# Designing an antibody against a Spirurina CHHC protein

The target is the CHHC U11-48K-type domain-containing protein from Spirurina.

Target sequence, possibly a single domain: MTEELQCLLDQYPVFEYNERQKLRCTLTGHEIPSCFDQLDHYVKTSKFLRAWKIHQIMKEYGEYFDDIGPHEFGCKITRKVIAKDPDDLLRHINGKKFKKDLEKGLFVSMTLNK

Starting antibody Fv, numbered sequentially along each chain: VH: QVQLQESGPGLVKPSETLSLTCTVSGFSISKNAVHWVRQAPGKGLEWLGVINGGGSTDYNTPFTSRLTISVDTSKNQFSLKLSSVTAADTAVYYCARFDKLVLDHWGQGTLVTVSS VL: EIVLTQSPDFQSVTPKEKVTITCRASQSVGKYLHWYQQKPDQSPKLLIKHASTLESGIPSRFSGSGSGTDFTLTINSLEAEDAATYYCQQYQSDPLTFGQGTKLEIK

Predicted complex (target, then binder):
């Protein structure tokens, strides 16, 4: 394993070795040869970057959403259907209804739970 | 195992306030919204409103001036208050869990009769 | 408000027959139309979610189809225990609404 490959794996900690010593992306299911050039090319694809952006959003906000199908989330806060798309998710999360409903929930929680 | 149970007085006088509780178990009250739905005798289902575990509410338009839905997380309870009741408010009142955008579990319902 | 109109209001049916109930929405609800069964003196029970997905524990004789504004609930071989009132429901737009109900009775 080269230092370059390990650095890239550390930057995108969503790959696992399989039995054939290939890397599998846990976000997309895609398998890539375990070499720097192939992984570097893959992490620059639009398919990976889209999945990566959703992954990062869901690390912070995932508790507020249900997975309701291959293309959609359900928002627990606003009760709306949101496309599994980084721009749609960010637009919703930065929207007035989501922010107001989330702030109201946090205030009530602080009051009831001390 | 998810359970919801409505409770409250079965008889309420006209002009008074109807007050009900929904006691829940088997799920985190902070993670699932609860809806209130009623059914007049021999009639269909009528949505009253919804509350999430953080206290955010939405009410059906005819009830916005009379209806208050609240949550007490320490008691695993949701509450409904409907003020200024009339005979038209006589119904079976249900609470139901909202999960993945569906009402997947319902309480058994409680009949409230508005009569002098 | 999205109005859901069911048809028929009543149907008297013979066991083992195929039964079809329709629900028409006044505006598109996409796939987010759900079906509930309510037996006499019981609370509603979720049968079908998202137009066509059968809820866990519901017999396979029940099925759902449709999208947009026109939806169908089908019971392929009616059993006596299926005598109940059936409701469709949406929440794509506030307020949450139900259809007026379809009552099935056994002949």
């Amino acid at each position: 394993m080269t230092e370059e490959l390990q650095c890239l794996l550390d930057q995108y900690p969503v790959f696992e070795y399989n039995e054939r010593q290939k890397l599998r992306c846990t976000l997309t299911g895609h398998e890539i040869p375990s070499c720097f050039d192939q992984l570097d090319h893959y992490v620059k694809t639009s398919k990976f970057l889209r999945a990566w952006k959703i992954h990062q959003i869901m690390k912070e906000y995932g508790e507020y959403f249900d997975d309701i199908g291959p293309h959609e989330f359900g928002c627990k806060i606003t009760r709306k259907v949101i496309a599994k798309d980084p721009d749609d998710l960010l637009r919703h999360i930065n929207g007035k209804k989501f922010k107001k409903d989330l702030e109201k929930g946090l205030f009530v929680s602080m009051t009831l739970n001390k | 195992q998810v359970q919801l149970q409505e409770s409250g007085p079965g008889l309420v006088k006209p002009s008074e306030t109807l007050s009900l509780t929904c006691t829940v178990s088997g799920f985190s009250i902070s993670k699932n919204a609860v809806h209130w739905v009623r059914q007049a005798p021999g009639k269909g289902l009528e949505w009253l409103g919804v509350i999430n575990g953080g206290g955010s509410t939405d009410y059906n338009t005819p009830f916005t001036s009379r209806l208050t839905i609240s949550v007490d997380t320490s008691k695993n309870q949701f509450s409904l208050k409907l003020s200024s009741v009339t005979a038209a408010d006589t119904a079976v009142y249900y609470c139901a869990r909202f999960d993945k955008l569906v009402l997947d579990h319902w309480g058994q319902g409680t009949l409230v009769t508005v009569s002098s | 408000e999205i109005v859901l109109t069911q048809s028929p209001d009543f149907q008297s049916v013979t066991p083992k027959e195929k039964v079809t109930i329709t629900c028409r929405a006044s505006q598109s609800v996409g796939k987010y139309l759900h079906w509930y069964q309510q037996k006499p003196d019981q609370s509603p029970k979720l049968l079908i979610k998202h137009a066509s997905t059968l809820e866990s524990g519901i017999p396979s004789r029940f099925s759902g189809s449709g999208s947009g504004t026109d939806f169908t609930l089908t019971i392929n071989s009616l059993e006596a225990e299926d005598a109940a009132t059936y409701y469709c429901q949406q929440y794509q737009s506030d307020p949450l609404t139900f259809g007026q109900g379809t009552k099935l009775e056994i002949k």

Every structure and binding effect described here is computed rather than measured.

## The VH loops

Round 1. Is the variant with VH Gly54Asp and Leu101Ser expected to keep, gain or lose binding?

Result: It is expected to lose binding, and no reliable bound structure emerges. VH Gly54 only grazes the target, whereas VH Leu101 rests against target Ile68, Gly74, Arg79 and Val81. Small, polar serine may cover this largely nonpolar patch poorly, though either mutation could be responsible.

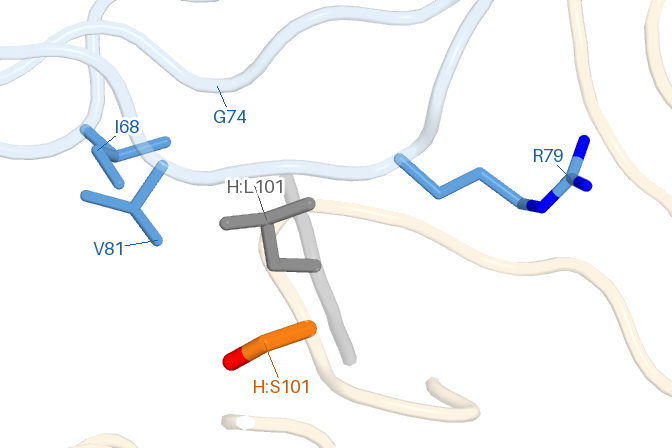
VH Leu101Ser is shown with the old side chain gray, the new one orange, and target Ile68, Gly74, Arg79 and Val81 blue. Only one of the repeated predictions is pictured each time, with dashes for its possible hydrogen bonds; the text follows the consensus of the predictions, so the two can differ.

Round 2. Would VH Lys31Pro with Leu101Gly bind less well than the parent sequence, the best design so far?

Result: Yes, less well, by prediction. VH Lys31 just brushes target Lys76, and the variant's contacts are uncertain. Glycine removes the leucine's packing surface, while proline could distort its own loop.

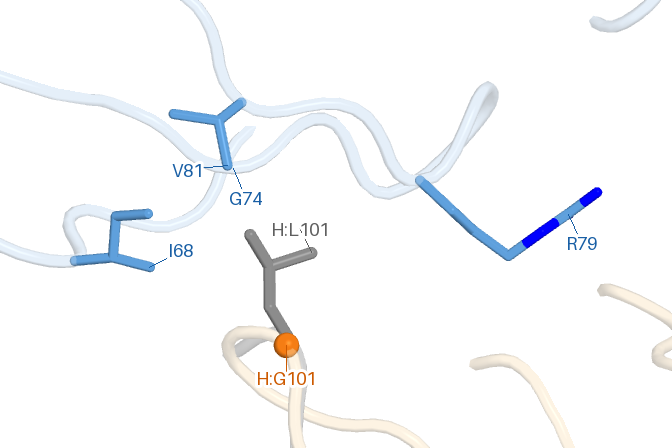
VH Leu101Gly appears with target Ile68, Gly74, Arg79 and Val81.

## Around the target's strands

Round 3. Is VL Tyr32Met likely to make the antibody stickier?

Result: No, it is predicted to be less sticky. The tyrosine hydrogen-bonds to target Glu72 and lies against it and Val81. Flexible methionine may replace these contacts poorly, but there is no dependable structure to confirm this.

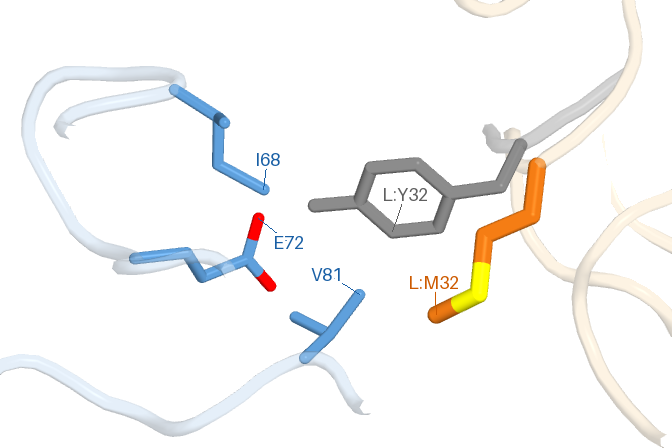
VL Tyr32Met appears with target Ile68, Glu72 and Val81.

Round 4. True or false: VH Thr57Asn, Asp58Glu and Lys100Ser together strengthen binding?

Result: False; computed binding weakens, and the new contacts are unresolved. VH Thr57 has no lasting contact, VH Asp58 forms salt bridges with target Arg79 and Lys97, and VH Lys100 meets target Asp66 and Ile68. Longer glutamate may misalign the bridges, or serine may sacrifice packing.

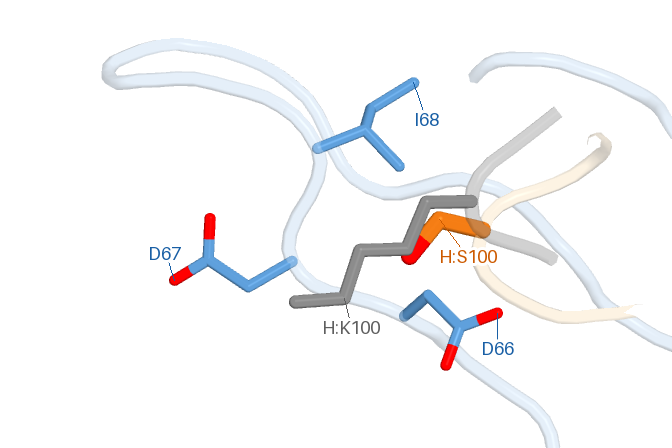
VH Lys100Ser appears with target Asp66, Asp67 and Ile68.

Round 5. Should VH Val50Asp with VL Tyr32Met keep, gain or lose binding?

Result: A loss is predicted. VH Val50 touches target Arg79, but offering that arginine a negative charge yields no convincing complex. VL Tyr32Met is unfavorable alone, so the aspartate's own effect is unclear.

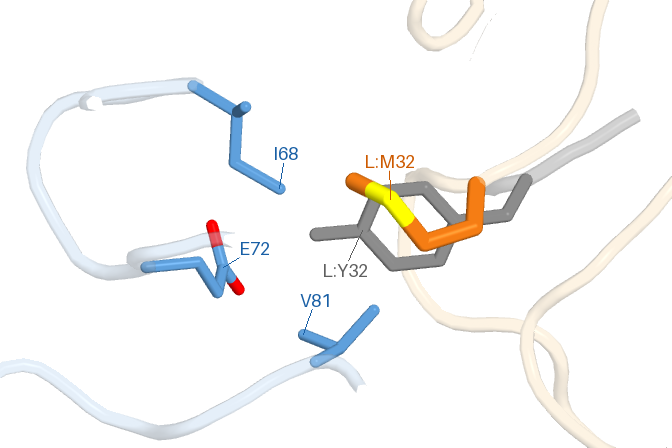
VL Tyr32Met is drawn beside target Ile68, Glu72 and Val81.

Round 6. Would VH Ser56Asn with VL Tyr32Phe bind less well than the parent sequence?

Result: Yes, modelled binding is weaker. VH Ser56 hydrogen-bonds to target Asp101, and VL Tyr32 to target Glu72. Both mutations remove a hydroxyl and could disturb those bonds, although the variant's placement is uncertain.

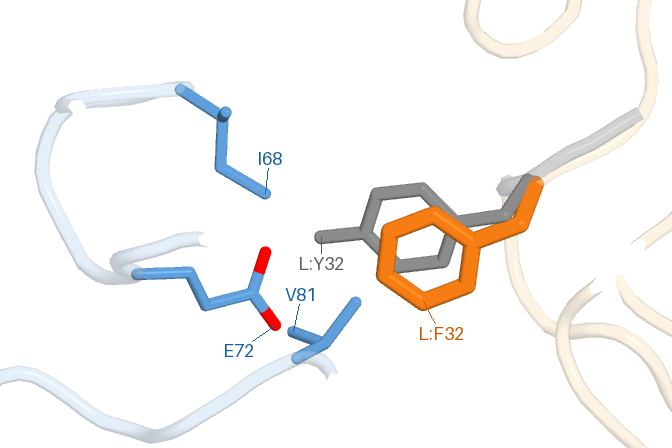
VL Tyr32Phe appears with target Ile68, Glu72 and Val81.

Round 7. Is VL Tyr91Asp likely to make the antibody stickier?

Result: No, it is expected to be less sticky. The tyrosine leans on target Arg79 and hydrogen-bonds to it. Aspartate has a complementary charge but may be too short to exploit it; no trustworthy structure settles this.

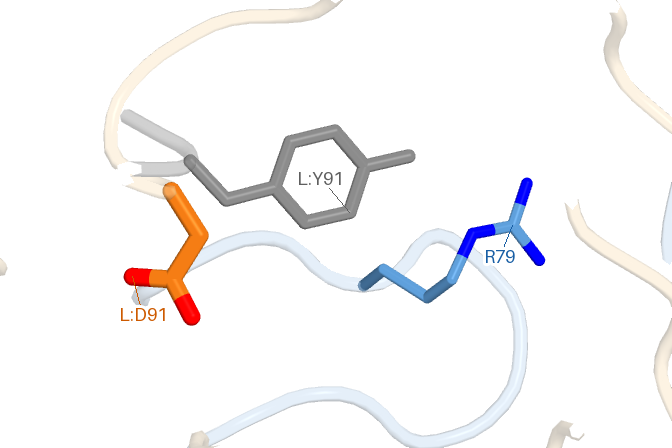
VL Tyr91Asp appears with target Arg79.

## CDR-H2, CDR-H3 and the VL loops

Round 8. True or false: VH Val50His and Gly54Ala with VL Gln92Leu strengthen binding?

Result: False; predicted binding falls. VH Gly54 skims target Lys104, Gly105 and Val108, and VL Gln92 skims target Val81. Histidine might crowd target Arg79 where VH Val50 fits, but without a clear structure the cause stays open.

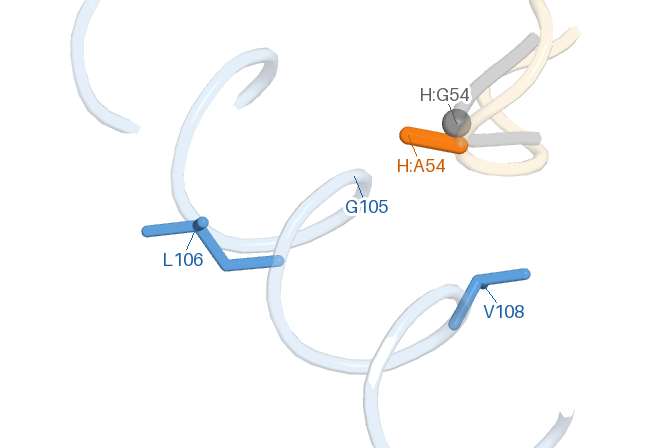
VH Gly54Ala appears with target Gly105, Leu106 and Val108.

Round 9. Is VH Gly55Asp with Lys100Tyr expected to keep, gain or lose binding?

Result: It is expected to lose binding, so the starting design remains the parent sequence. VH Gly55 grazes target Val108, and the VH Lys100 backbone hydrogen-bonds to target Asp66. The new contacts are unknown, but a charge beside valine or a bulky ring in CDR-H3 could fit badly.

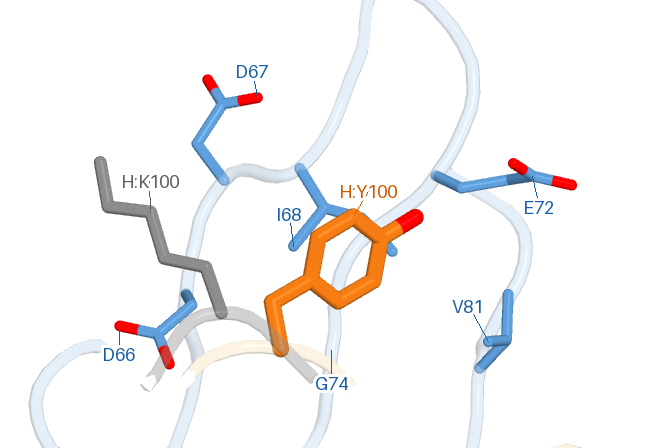
VH Lys100Tyr appears with target Asp66, Asp67, Ile68, Glu72, Gly74 and Val81.

Round 10. Would VH Leu101Met bind less well than the parent sequence?

Result: No, it is predicted to bind better and is carried forward. Methionine keeps the contacts with target Ile68, Gly74, Arg79 and Val81 and adds Lys80. Its longer, unbranched, nonpolar side chain probably follows the strand surface more closely.

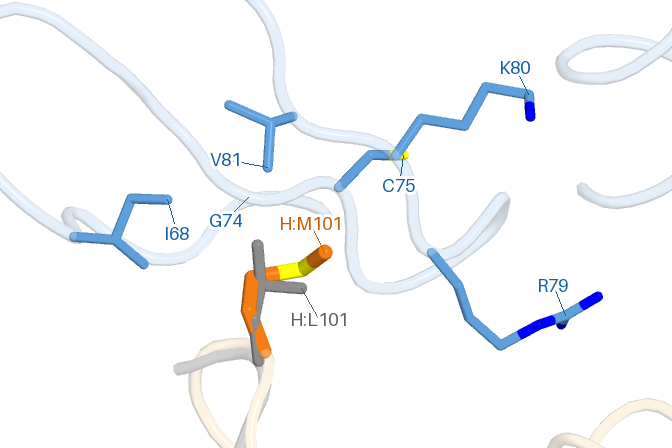
VH Leu101Met appears with target Ile68, Gly74, Cys75, Arg79, Lys80 and Val81.

Round 11. Is VH Gly54Met with VL Tyr32His and Tyr91Gln likely to make the antibody stickier?

Result: Yes, far stickier by prediction, and all three enter the parent sequence. Where glycine hardly reaches the target, VH Met54 nestles against Tyr64, Ile77, Asp101 and Gly105. Nearby VH Asn52 gains packing with target Ile77 and a hydrogen bond to Asp101.

VL His32 retains the bond to target Glu72 and contact with Val81 but packs less broadly, while VL Gln91 largely lets go of target Arg79. Filling the space beside CDR-H2 plausibly explains the gain, though no mutation is tested alone.

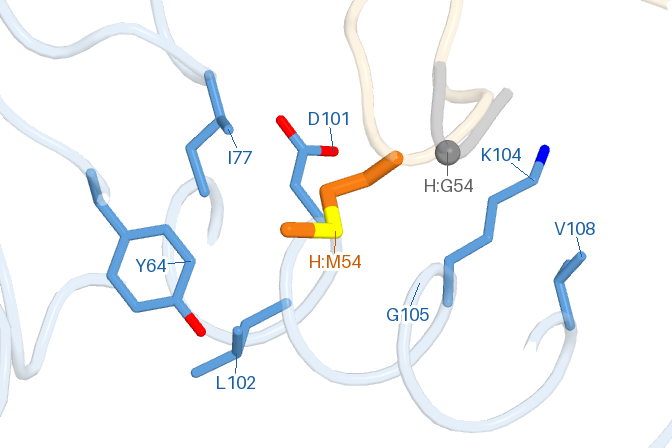
VH Gly54Met appears among target residues including Tyr64, Ile77, Asp101 and Gly105.

## Around target Arg79

Round 12. True or false: VL Asp94Gln strengthens binding?

Result: False; computed binding is far weaker, with no reliable complex. In the parent sequence, VL Asp94 forms a salt bridge with target Arg79. Neutral glutamine cannot, which suggests that this charge pair matters greatly.

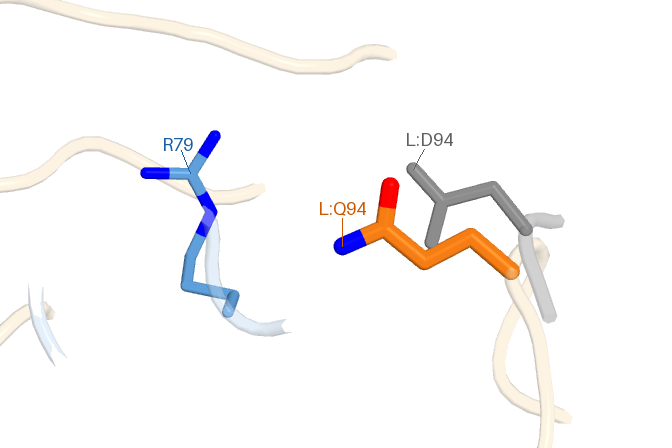
VL Asp94Gln appears with target Arg79.

Round 13. Should VH Asn52Met and Met54Thr with VL Asp94Tyr keep, gain or lose binding?

Result: A large loss is predicted. VH Met52 touches target Arg79 but gives up asparagine's hydrogen bonds to Asp101 and the Ile77 backbone. Shorter VH Thr54 packs only against target Gly105. VL Tyr94 trades the salt bridge to target Arg79 for a hydrogen bond and packing. VH Ser56 also loses its bond to target Asp101, and VH Asp58 its bridge to target Lys97, suggesting that the wider polar network loosens.

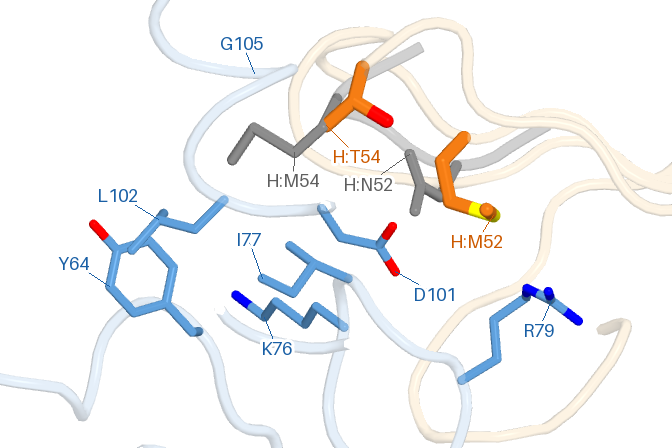
VH Met54Thr and Asn52Met appear among target residues including Ile77, Arg79, Asp101 and Gly105.

Round 14. Would VH Asn32Tyr and Phe98Tyr with VL Asp94Tyr bind less well than the parent sequence?

Result: Yes, far less well in the prediction, which leaves the new contacts unresolved. VH Asn32 has no stable contact, while VH Phe98 lies against target Arg79. Losing the VL Asp94 salt bridge is a likely contributor, though the VH tyrosines may also interfere.

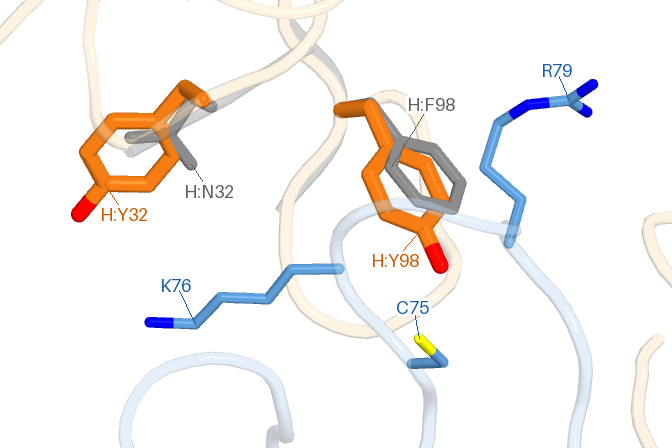
VH Phe98Tyr and Asn32Tyr appear with target Cys75, Lys76 and Arg79.

## Near target Asp66, Val108 and Val81

Round 15. Is VH Val50Gln with Lys100Met likely to make the antibody stickier?

Result: No, predicted binding is about unchanged, and neither is kept. VH Gln50 touches target Arg79 as valine does. VH Met100 adds contact with target Ile68 and preserves the packing and backbone hydrogen bond with Asp66, so lysine's charge seems dispensable here.

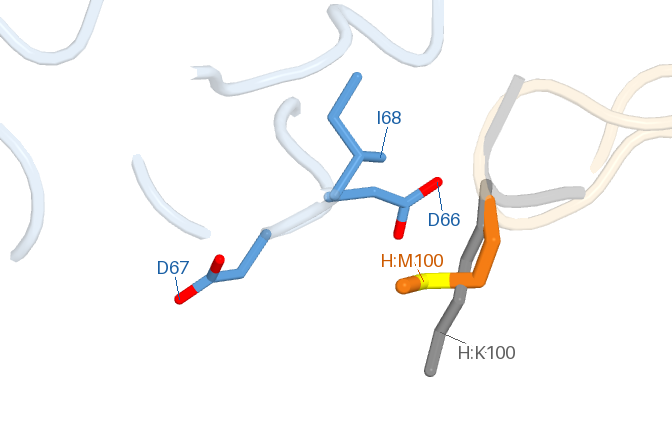
VH Lys100Met appears with target Asp66, Asp67 and Ile68.

Round 16. True or false: VH Gly55Gln with Asp99His strengthens binding?

Result: True, modelled binding improves, and both join the parent sequence. VH Gln55 keeps glycine's backbone hydrogen bond to target Lys104 and adds packing against Val108. VH His99 makes no steady contact but removes a negative charge near target Asp66. Added packing, reduced repulsion or both may help, even though VH Asn52 stops packing against target Ile77.

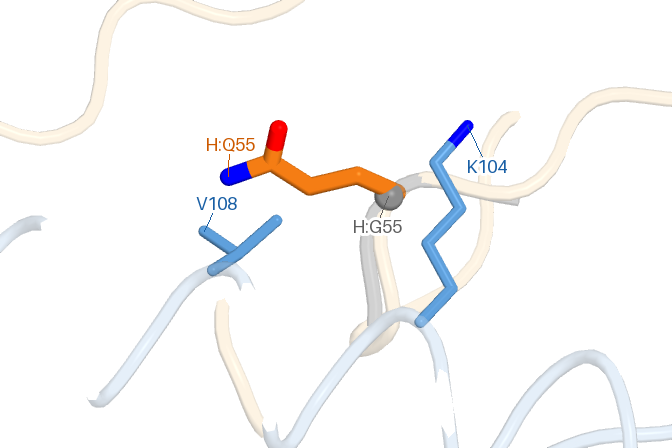
VH Gly55Gln appears with target Lys104 and Val108.

Round 17. Is VL His32Val expected to keep, gain or lose binding?

Result: It is expected to keep about the same binding and is not adopted. In this parent sequence, histidine simply rests on target Val81, a role that nonpolar valine also fills. Elsewhere, VH Gln55 loses its packing against target Val108.

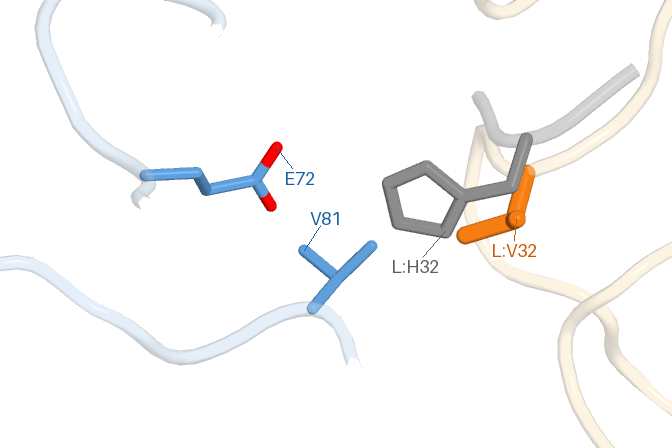
VL His32Val appears with target Glu72 and Val81.

## The whole interface

The best design carries VH Gly54Met, Gly55Gln, Asp99His and Leu101Met with VL Tyr32His and Tyr91Gln. Its interface is confidently modelled, and its predicted binding is far better than the starting design's.

Its sequence: VH: QVQLQESGPGLVKPSETLSLTCTVSGFSISKNAVHWVRQAPGKGLEWLGVINGMQSTDYNTPFTSRLTISVDTSKNQFSLKLSSVTAADTAVYYCARFHKMVLDHWGQGTLVTVSS VL: EIVLTQSPDFQSVTPKEKVTITCRASQSVGKHLHWYQQKPDQSPKLLIKHASTLESGIPSRFSGSGSGTDFTLTINSLEAEDAATYYCQQQQSDPLTFGQGTKLEIK

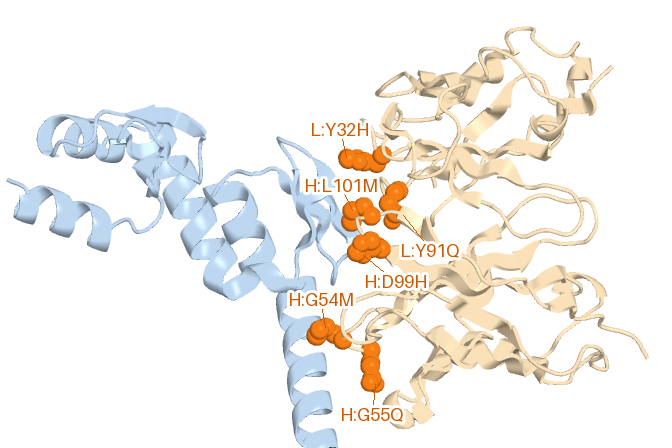
The final complex shows the target in pale blue, the antibody in pale orange and the mutated side chains as orange spheres.

What does this target want from a binder?

The predictions favor surrounding target Arg79 with acidic side chains at VL 94 and VH 58, the latter also reaching target Lys97, and with packing from VH Val50 and Phe98. They favor long, flexible, nonpolar side chains at VH 101, against the target's strands, and probably at VH 54, between target Ile77 and the helix bearing Asp101, Leu102 and Gly105. Small polar VH Asn52 and Ser56 supply hydrogen bonds to target Asp101.

Glutamine at VH 55 is favored together with removing the acid at VH 99. In the best design, VL 32 accepts histidine or valine against target Val81.

The predictions argue against neutralizing VL Asp94 and, in the starting design, against VL Tyr91Asp or Tyr32Met. Shrinking VH 101 or replacing VH Asn52 and Met54 also looks unfavorable, although that evidence comes only from combined mutations.